# Single-residue changes in a minibinder against a bacterial Zn-dependent hydrolase

Target, a bacterial Zn-dependent hydrolase: MDITSRDNQIVITSDKKEIIFSNPTSIVLDGMIIDFHGEYEKSGFMTTFHEVEGKPLFSLRVEGKNIAYIPTDVLEITENVVDFLGNIDILIIPGNKNSTKIFENLEARMVVPYGEETPLFLSSLGQNIEMVDKYKTKETDFEGEATVFVRVGN

Starting binder: DDDDEFEVIFIRPRDEDFVFVFYIDIVETDEGVKLYIYVEIYDGDGELIDEFDVEVLFDYIDEDEVYEEIREIVKDIIEEKLEELRRRRRR

Computed backbone of the complex, before any changes:
Amino acid sequence: MDITSRDNQIVITSDKKEIIFSNPTSIVLDGMIIDFHGEYEKSGFMTTFHEVEGKPLFSLRVEGKNIAYIPTDVLEITENVVDFLGNIDILIIPGNKNSTKIFENLEARMVVPYGEETPLFLSSLGQNIEMVDKYKTKETDFEGEATVFVRVGN
Amino acid sequence: DDDDEFEVIFIRPRDEDFVFVFYIDIVETDEGVKLYIYVEIYDGDGELIDEFDVEVLFDYIDEDEVYEEIREIVKDIIEEKLEELRRRRRR
């Protein structure tokens, strides 16, 4: 799948279909705005949008990978959160000092931070990675011990 | 070719045992945008318990606004039908 940034929003593209992580309480799933709680399936993409521990959380299944969209930088990682998100292949999270604590309490194979403070997030985790305009995922990204950090932008 | 594909959306509202399946066709006409929606409702055992269609004509609408209208229509259908299904369950 391809990971890009559009208007400071992360976009995942699979089979020419787009998922736009547009704001804290909604996503666009292949053209459909998802903004109320429930389980959705469209175009082979699955998503669940719930409030967990008082925060909006999105769990997605795309190309056999589990994607967690946590559009908050303050979240207590409880058993309810872990049960909701399951195994995390790709974590999409605001990148800042606070969200480093969320990342550190979760096990994610790939992390895609977004927002103006992304450099602070990455440097706080000892990461020095270049921003690219597109990242094409590969299976080896999800098979190693080390977390893969992805920085996309224009 | 023509883009005749129906968009198909499955929705299970939170804390409900019902799945709504929406088949959506959007047709541009000289008079505006016509929206055809076929709805199927399944219970927790996977049995079809309701089905119907809705046709909506917008005299004038920006294509970018069509999906916002679809979202509101879908949301209204779900809310109305859940209330109906809850009444039947209490009997």

All structures and changes in binding described here were predicted by computation, and none was measured.

## E7D

In the starting design, the initial template, E7 on the binder's first strand formed a salt bridge with target K42. Shortening it to aspartate left predicted affinity essentially unchanged. D7 kept no steady contact with the target, suggesting that the salt bridge itself contributed little. The change was not retained.

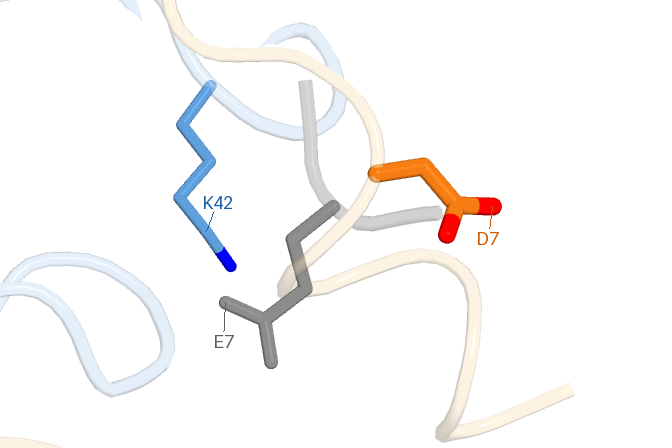
E7D near target K42, with the old side chain in gray, the new one in orange and target residues in blue. Each close-up shows one of several predicted models, with close polar atoms joined by dashes; some don't hold up in repeat predictions, and the text doesn't count them.

## F10D

Binder F10, on the same strand, lay against target E41 and shared a backbone hydrogen bond with it. With aspartate there, predicted affinity fell sharply. No reliable binding arrangement emerged, plausibly because a negative charge had replaced the ring beside a target glutamate. The template was kept.

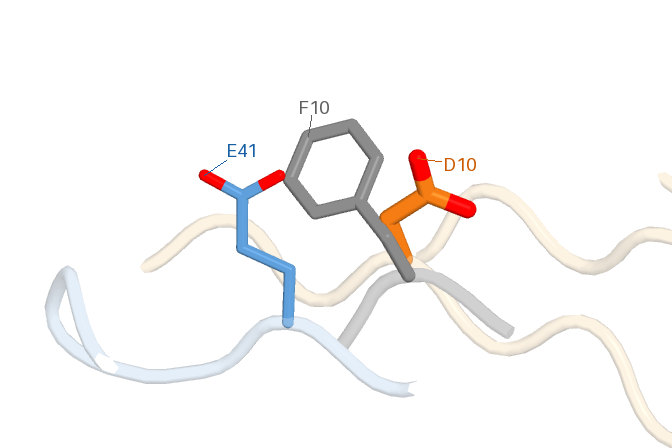
F10D and target E41.

## R12A

Binder R12 engaged target E39 through backbone hydrogen bonding, packing and a salt bridge. Truncation to alanine was computed to be strongly unfavorable and was discarded. The binder could not be placed with confidence. Alanine can still make backbone hydrogen bonds, so the loss probably reflected the missing charge and side-chain surface.

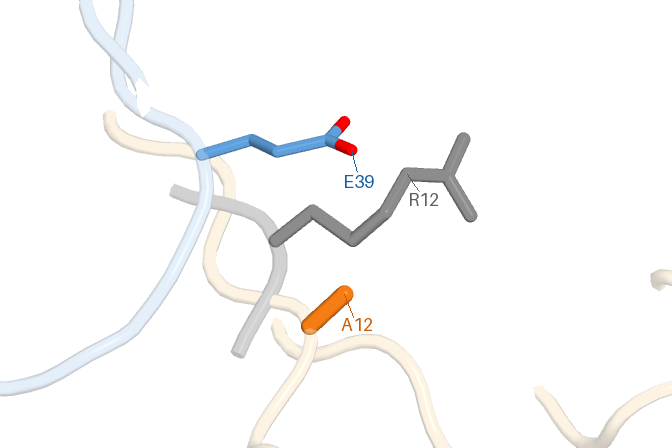
R12A and target E39.

## E7I

Isoleucine replaced binder E7, the salt-bridge partner of target K42. This design was predicted to bind more weakly and was dropped. I7 rested against target M32 and K42, but the binder shifted. Its E5 paired with K42 while approaching the like-charged target D30, its I9 traded K42 for target Y40, and its F10 lost both packing and backbone bonding to target E41. The disturbed strand pairing probably outweighed the new nonpolar contact.

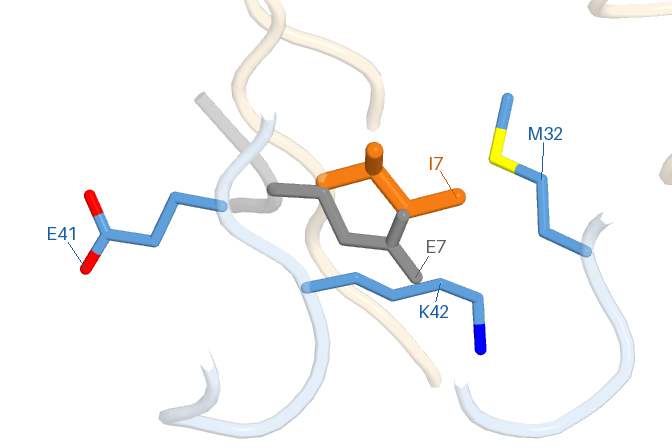
E7I with target M32, E41 and K42, the old binder superimposed on the new pose.

## V8E

Binder V8, also on the first strand, only grazed target E41, K42 and S43. Predicted affinity increased with glutamate, and this design became the template. E8 itself merely brushed E41 and K42, but contacts moved elsewhere. Binder P13 met target F36, and binder Y67 gained packing with target M32 and a hydrogen bond to K42. Binder R71 and I78 lost their packing with target I33 and F36, respectively. The benefit may therefore have been indirect.

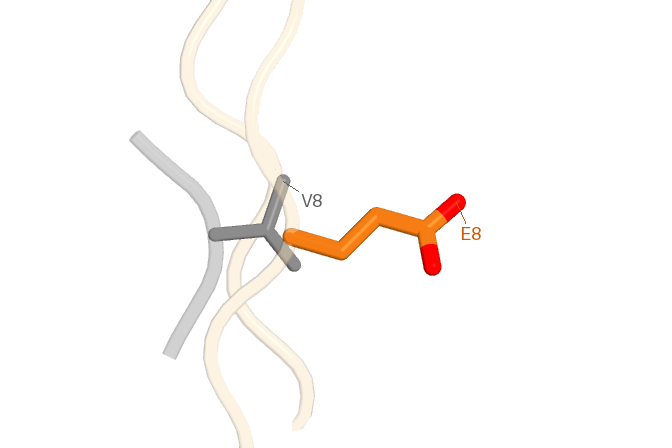
V8E, with no target residue near enough to be drawn.

## E7L

In the new template, binder E7 still paired with target K42 and also lay near the like-charged target D30. Leucine caused a large decrease in predicted affinity and was not adopted. No dependable pose was found. Because aspartate had been tolerated without the salt bridge and isoleucine had not, this position seemed to prefer an acidic or polar side chain to a hydrophobic one.

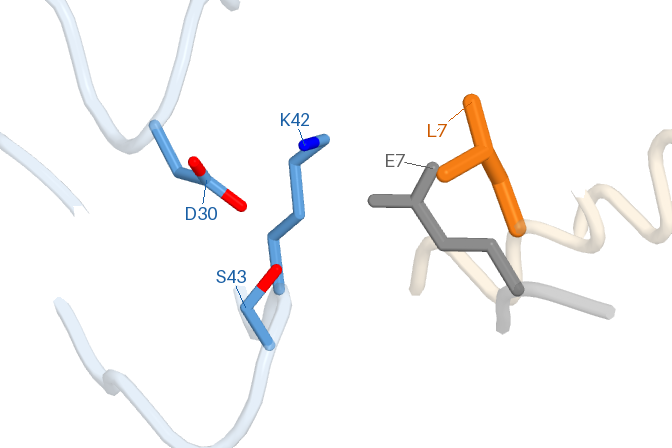
E7L with target D30, K42 and S43.

## D64I

D64, on the binder's helix, had no persistent contact with the target. Its replacement by isoleucine was computed to be favorable and was carried forward alongside V8E. I64 settled against target G31. Glycine leaves its backbone exposed, and a nonpolar side chain probably covered that surface better than a short, charged one.

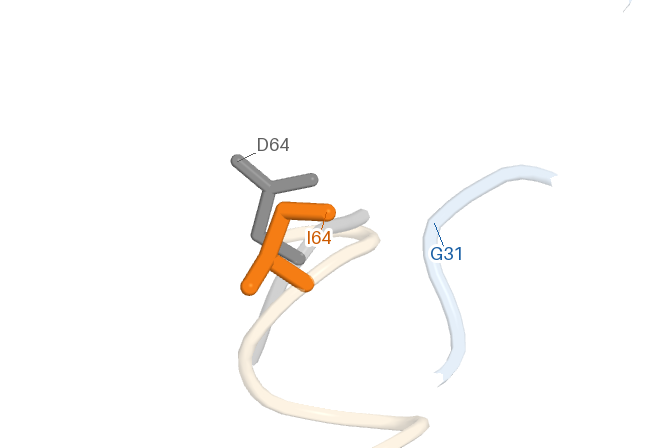
D64I and target G31.

## F10K

Lysine was placed at binder F10, whose ring rested on target E41. Predicted affinity fell, and the template stood. K10 preserved the packing and backbone hydrogen bond but formed no salt bridge. Binder P13, I64 and Y67 lost contact with target F36, G31 and M32, respectively, while binder R71 and I78 returned to target I33 and F36. A flexible chain may have seated the binder less well than the ring.

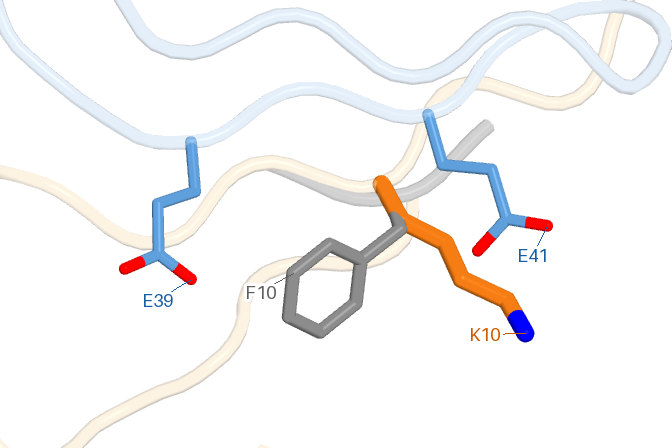
F10K with target E39 and E41.

## I9V

On the first strand, binder I9 nestled against target M32 and K42. The valine design was predicted to bind more weakly and was set aside. V9 touched the same residues, so the contacts alone did not explain the result. The smaller side chain may have filled the space less completely.

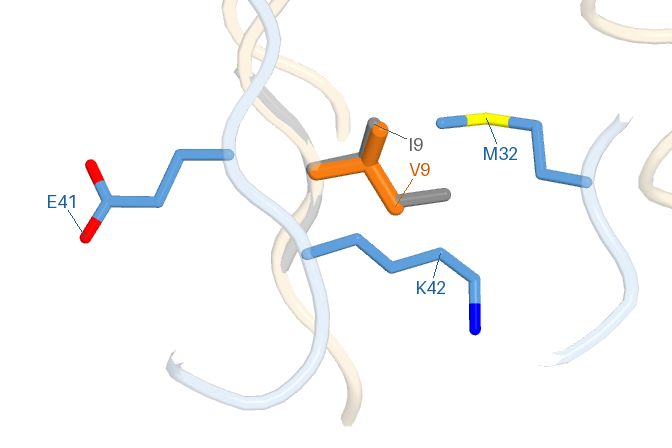
I9V with target M32, E41 and K42.

## R12E

Glutamate reversed the charge of binder R12, which packed and formed a salt bridge with target E39. Predicted affinity dropped steeply, and arginine was kept. As with alanine, no trustworthy pose was obtained. Both results pointed to a need for the long, positive side chain, and glutamate probably added repulsion from E39.

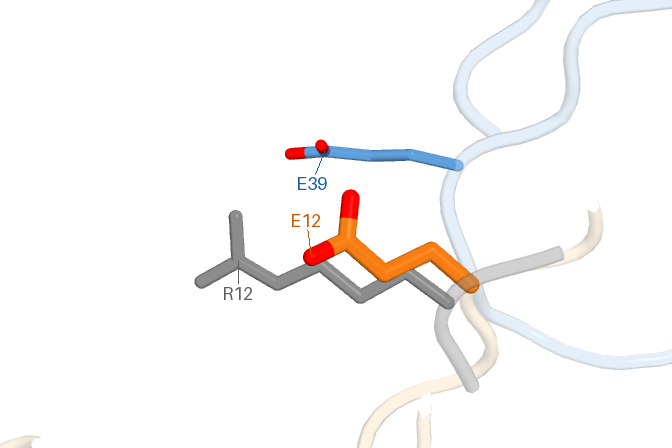
R12E and target E39.

## K75R

On the helix, binder K75 formed a salt bridge with target D35 and lay against target F36. Arginine made no appreciable difference to predicted affinity, so lysine stayed. R75 only skimmed D35 and no longer packed against F36, which suggested that these lysine contacts were dispensable.

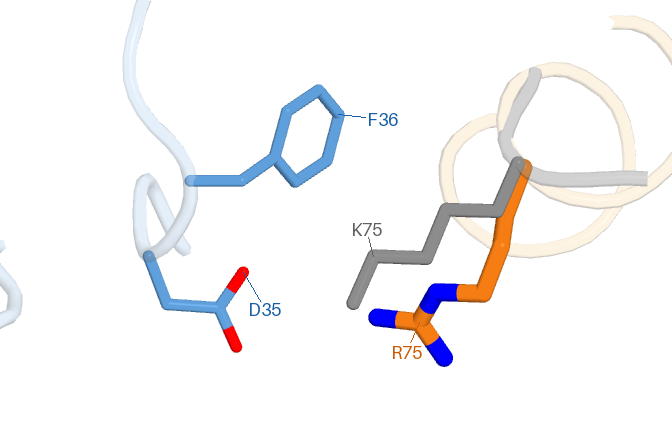
K75R with target D35 and F36.

## Y67Q

Binder Y67 reached from the helix to cover target G31, M32 and K42, and it hydrogen-bonded to K42. Glutamine was computed to be highly unfavorable and was not kept. Q67 retained only the G31 contact, and binder I64 came away from G31, although binder R71 regained target I33. Glutamine probably lacked the breadth and reach to span this patch.

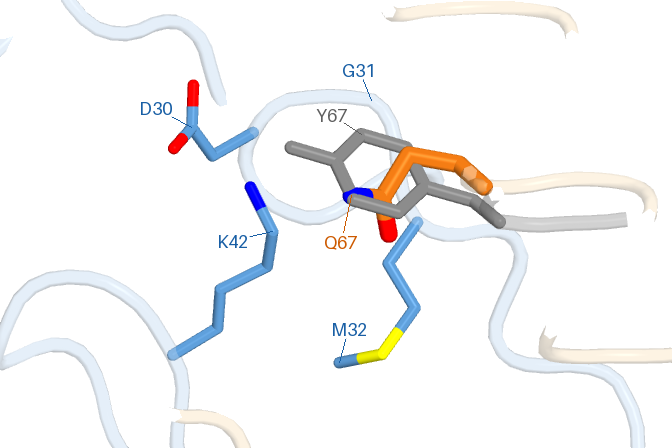
Y67Q with target D30, G31, M32 and K42.

## F10L

Leucine replaced the ring of binder F10 that lay on target E41. This design was predicted to bind much more weakly, and phenylalanine remained. L10 kept the backbone hydrogen bond but not the packing. Binder P13 left target F36, and binder I64 and Y67 left target G31. Binder R14 gained a hydrogen bond to the backbone of target E51, and binder R71 and I78 again met target I33 and F36. With the aspartate and lysine results, this suggested that the aromatic ring mattered more than hydrophobicity alone.

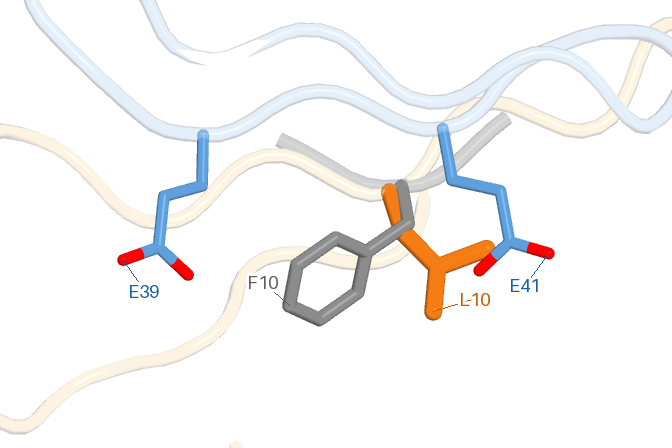
F10L with target E39 and E41.

## I11V

Binder I11, on the first strand, sat against target Y40. Trimming it to valine produced a large fall in predicted affinity, and the template was unchanged. V11 still touched Y40, so the contacts did not account for the size of the effect. A close fit against the ring may have required isoleucine's extra carbon.

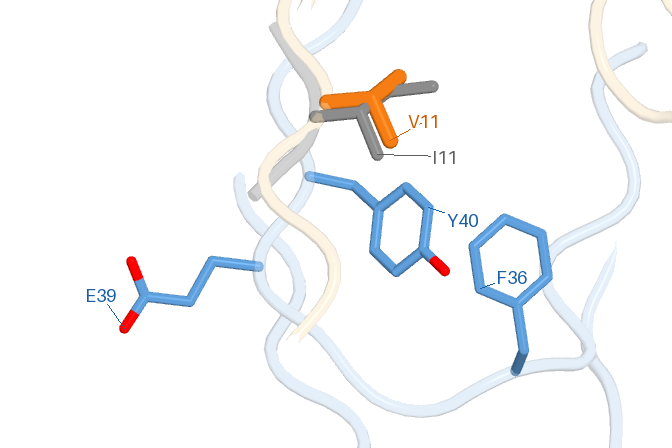
I11V with target F36, E39 and Y40.

## P13T

Binder P13, further along that strand, leaned on target F36. Predicted affinity rose with threonine, and the change was retained. T13 preserved the F36 contact and added a hydrogen bond to the backbone of target H37. Neighboring binder R14 lost its backbone hydrogen bond to H37 and its packing with target H50. Unlike proline, threonine offers a backbone NH and a hydroxyl, which may have suited this loop better.

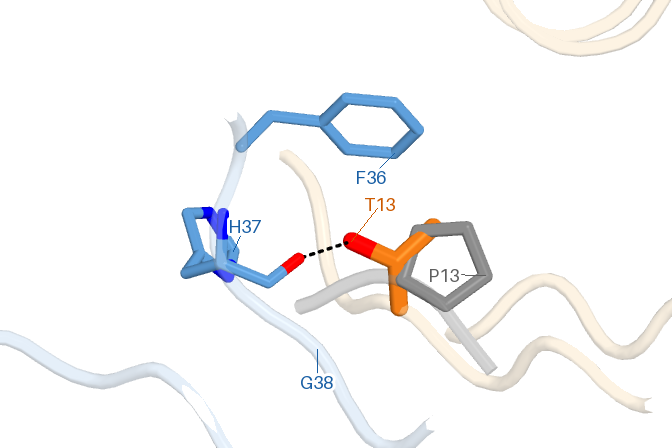
P13T with target F36, H37 and G38.

## Final design: V8E, P13T and D64I

The best design combined these changes, had a confidently modelled interface and was predicted to bind much more tightly than the starting binder.

Final binder: DDDDEFEEIFIRTRDEDFVFVFYIDIVETDEGVKLYIYVEIYDGDGELIDEFDVEVLFDYIDEIEVYEEIREIVKDIIEEKLEELRRRRRR

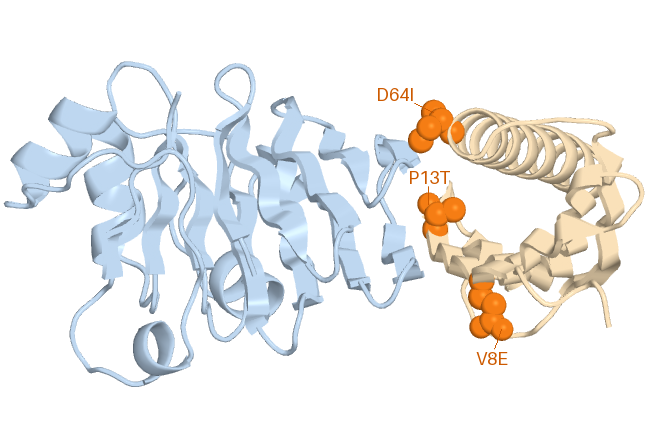
The final complex, with the target in pale blue, the binder in pale orange and the side chains that differ from the start as orange spheres.

## What the predictions favor

The predictions favored a binder strand paired with target E39 to E41. Along it, they preferred isoleucine at binder position 9 against target M32 and K42, an aromatic ring at 10 over E41, isoleucine at 11 against Y40, and arginine at 12 opposite E39. Threonine at binder position 13 suited the target loop at F36 and H37, and glutamate at 8 appeared to help indirectly.

On the binder's helix, they favored a nonpolar side chain at 64 against target G31 and tyrosine at 67 across target G31, M32 and K42. Binder R71 and K75 paired with target D35, although position 75 accepted either lysine or arginine. Binder position 7 likewise tolerated either acidic residue.

The changes predicted to weaken binding, and so best avoided, were hydrophobic residues at binder position 7, shortening the isoleucines at 9 or 11, removing the rings at 10 or 67, and removing or reversing the charge at 12.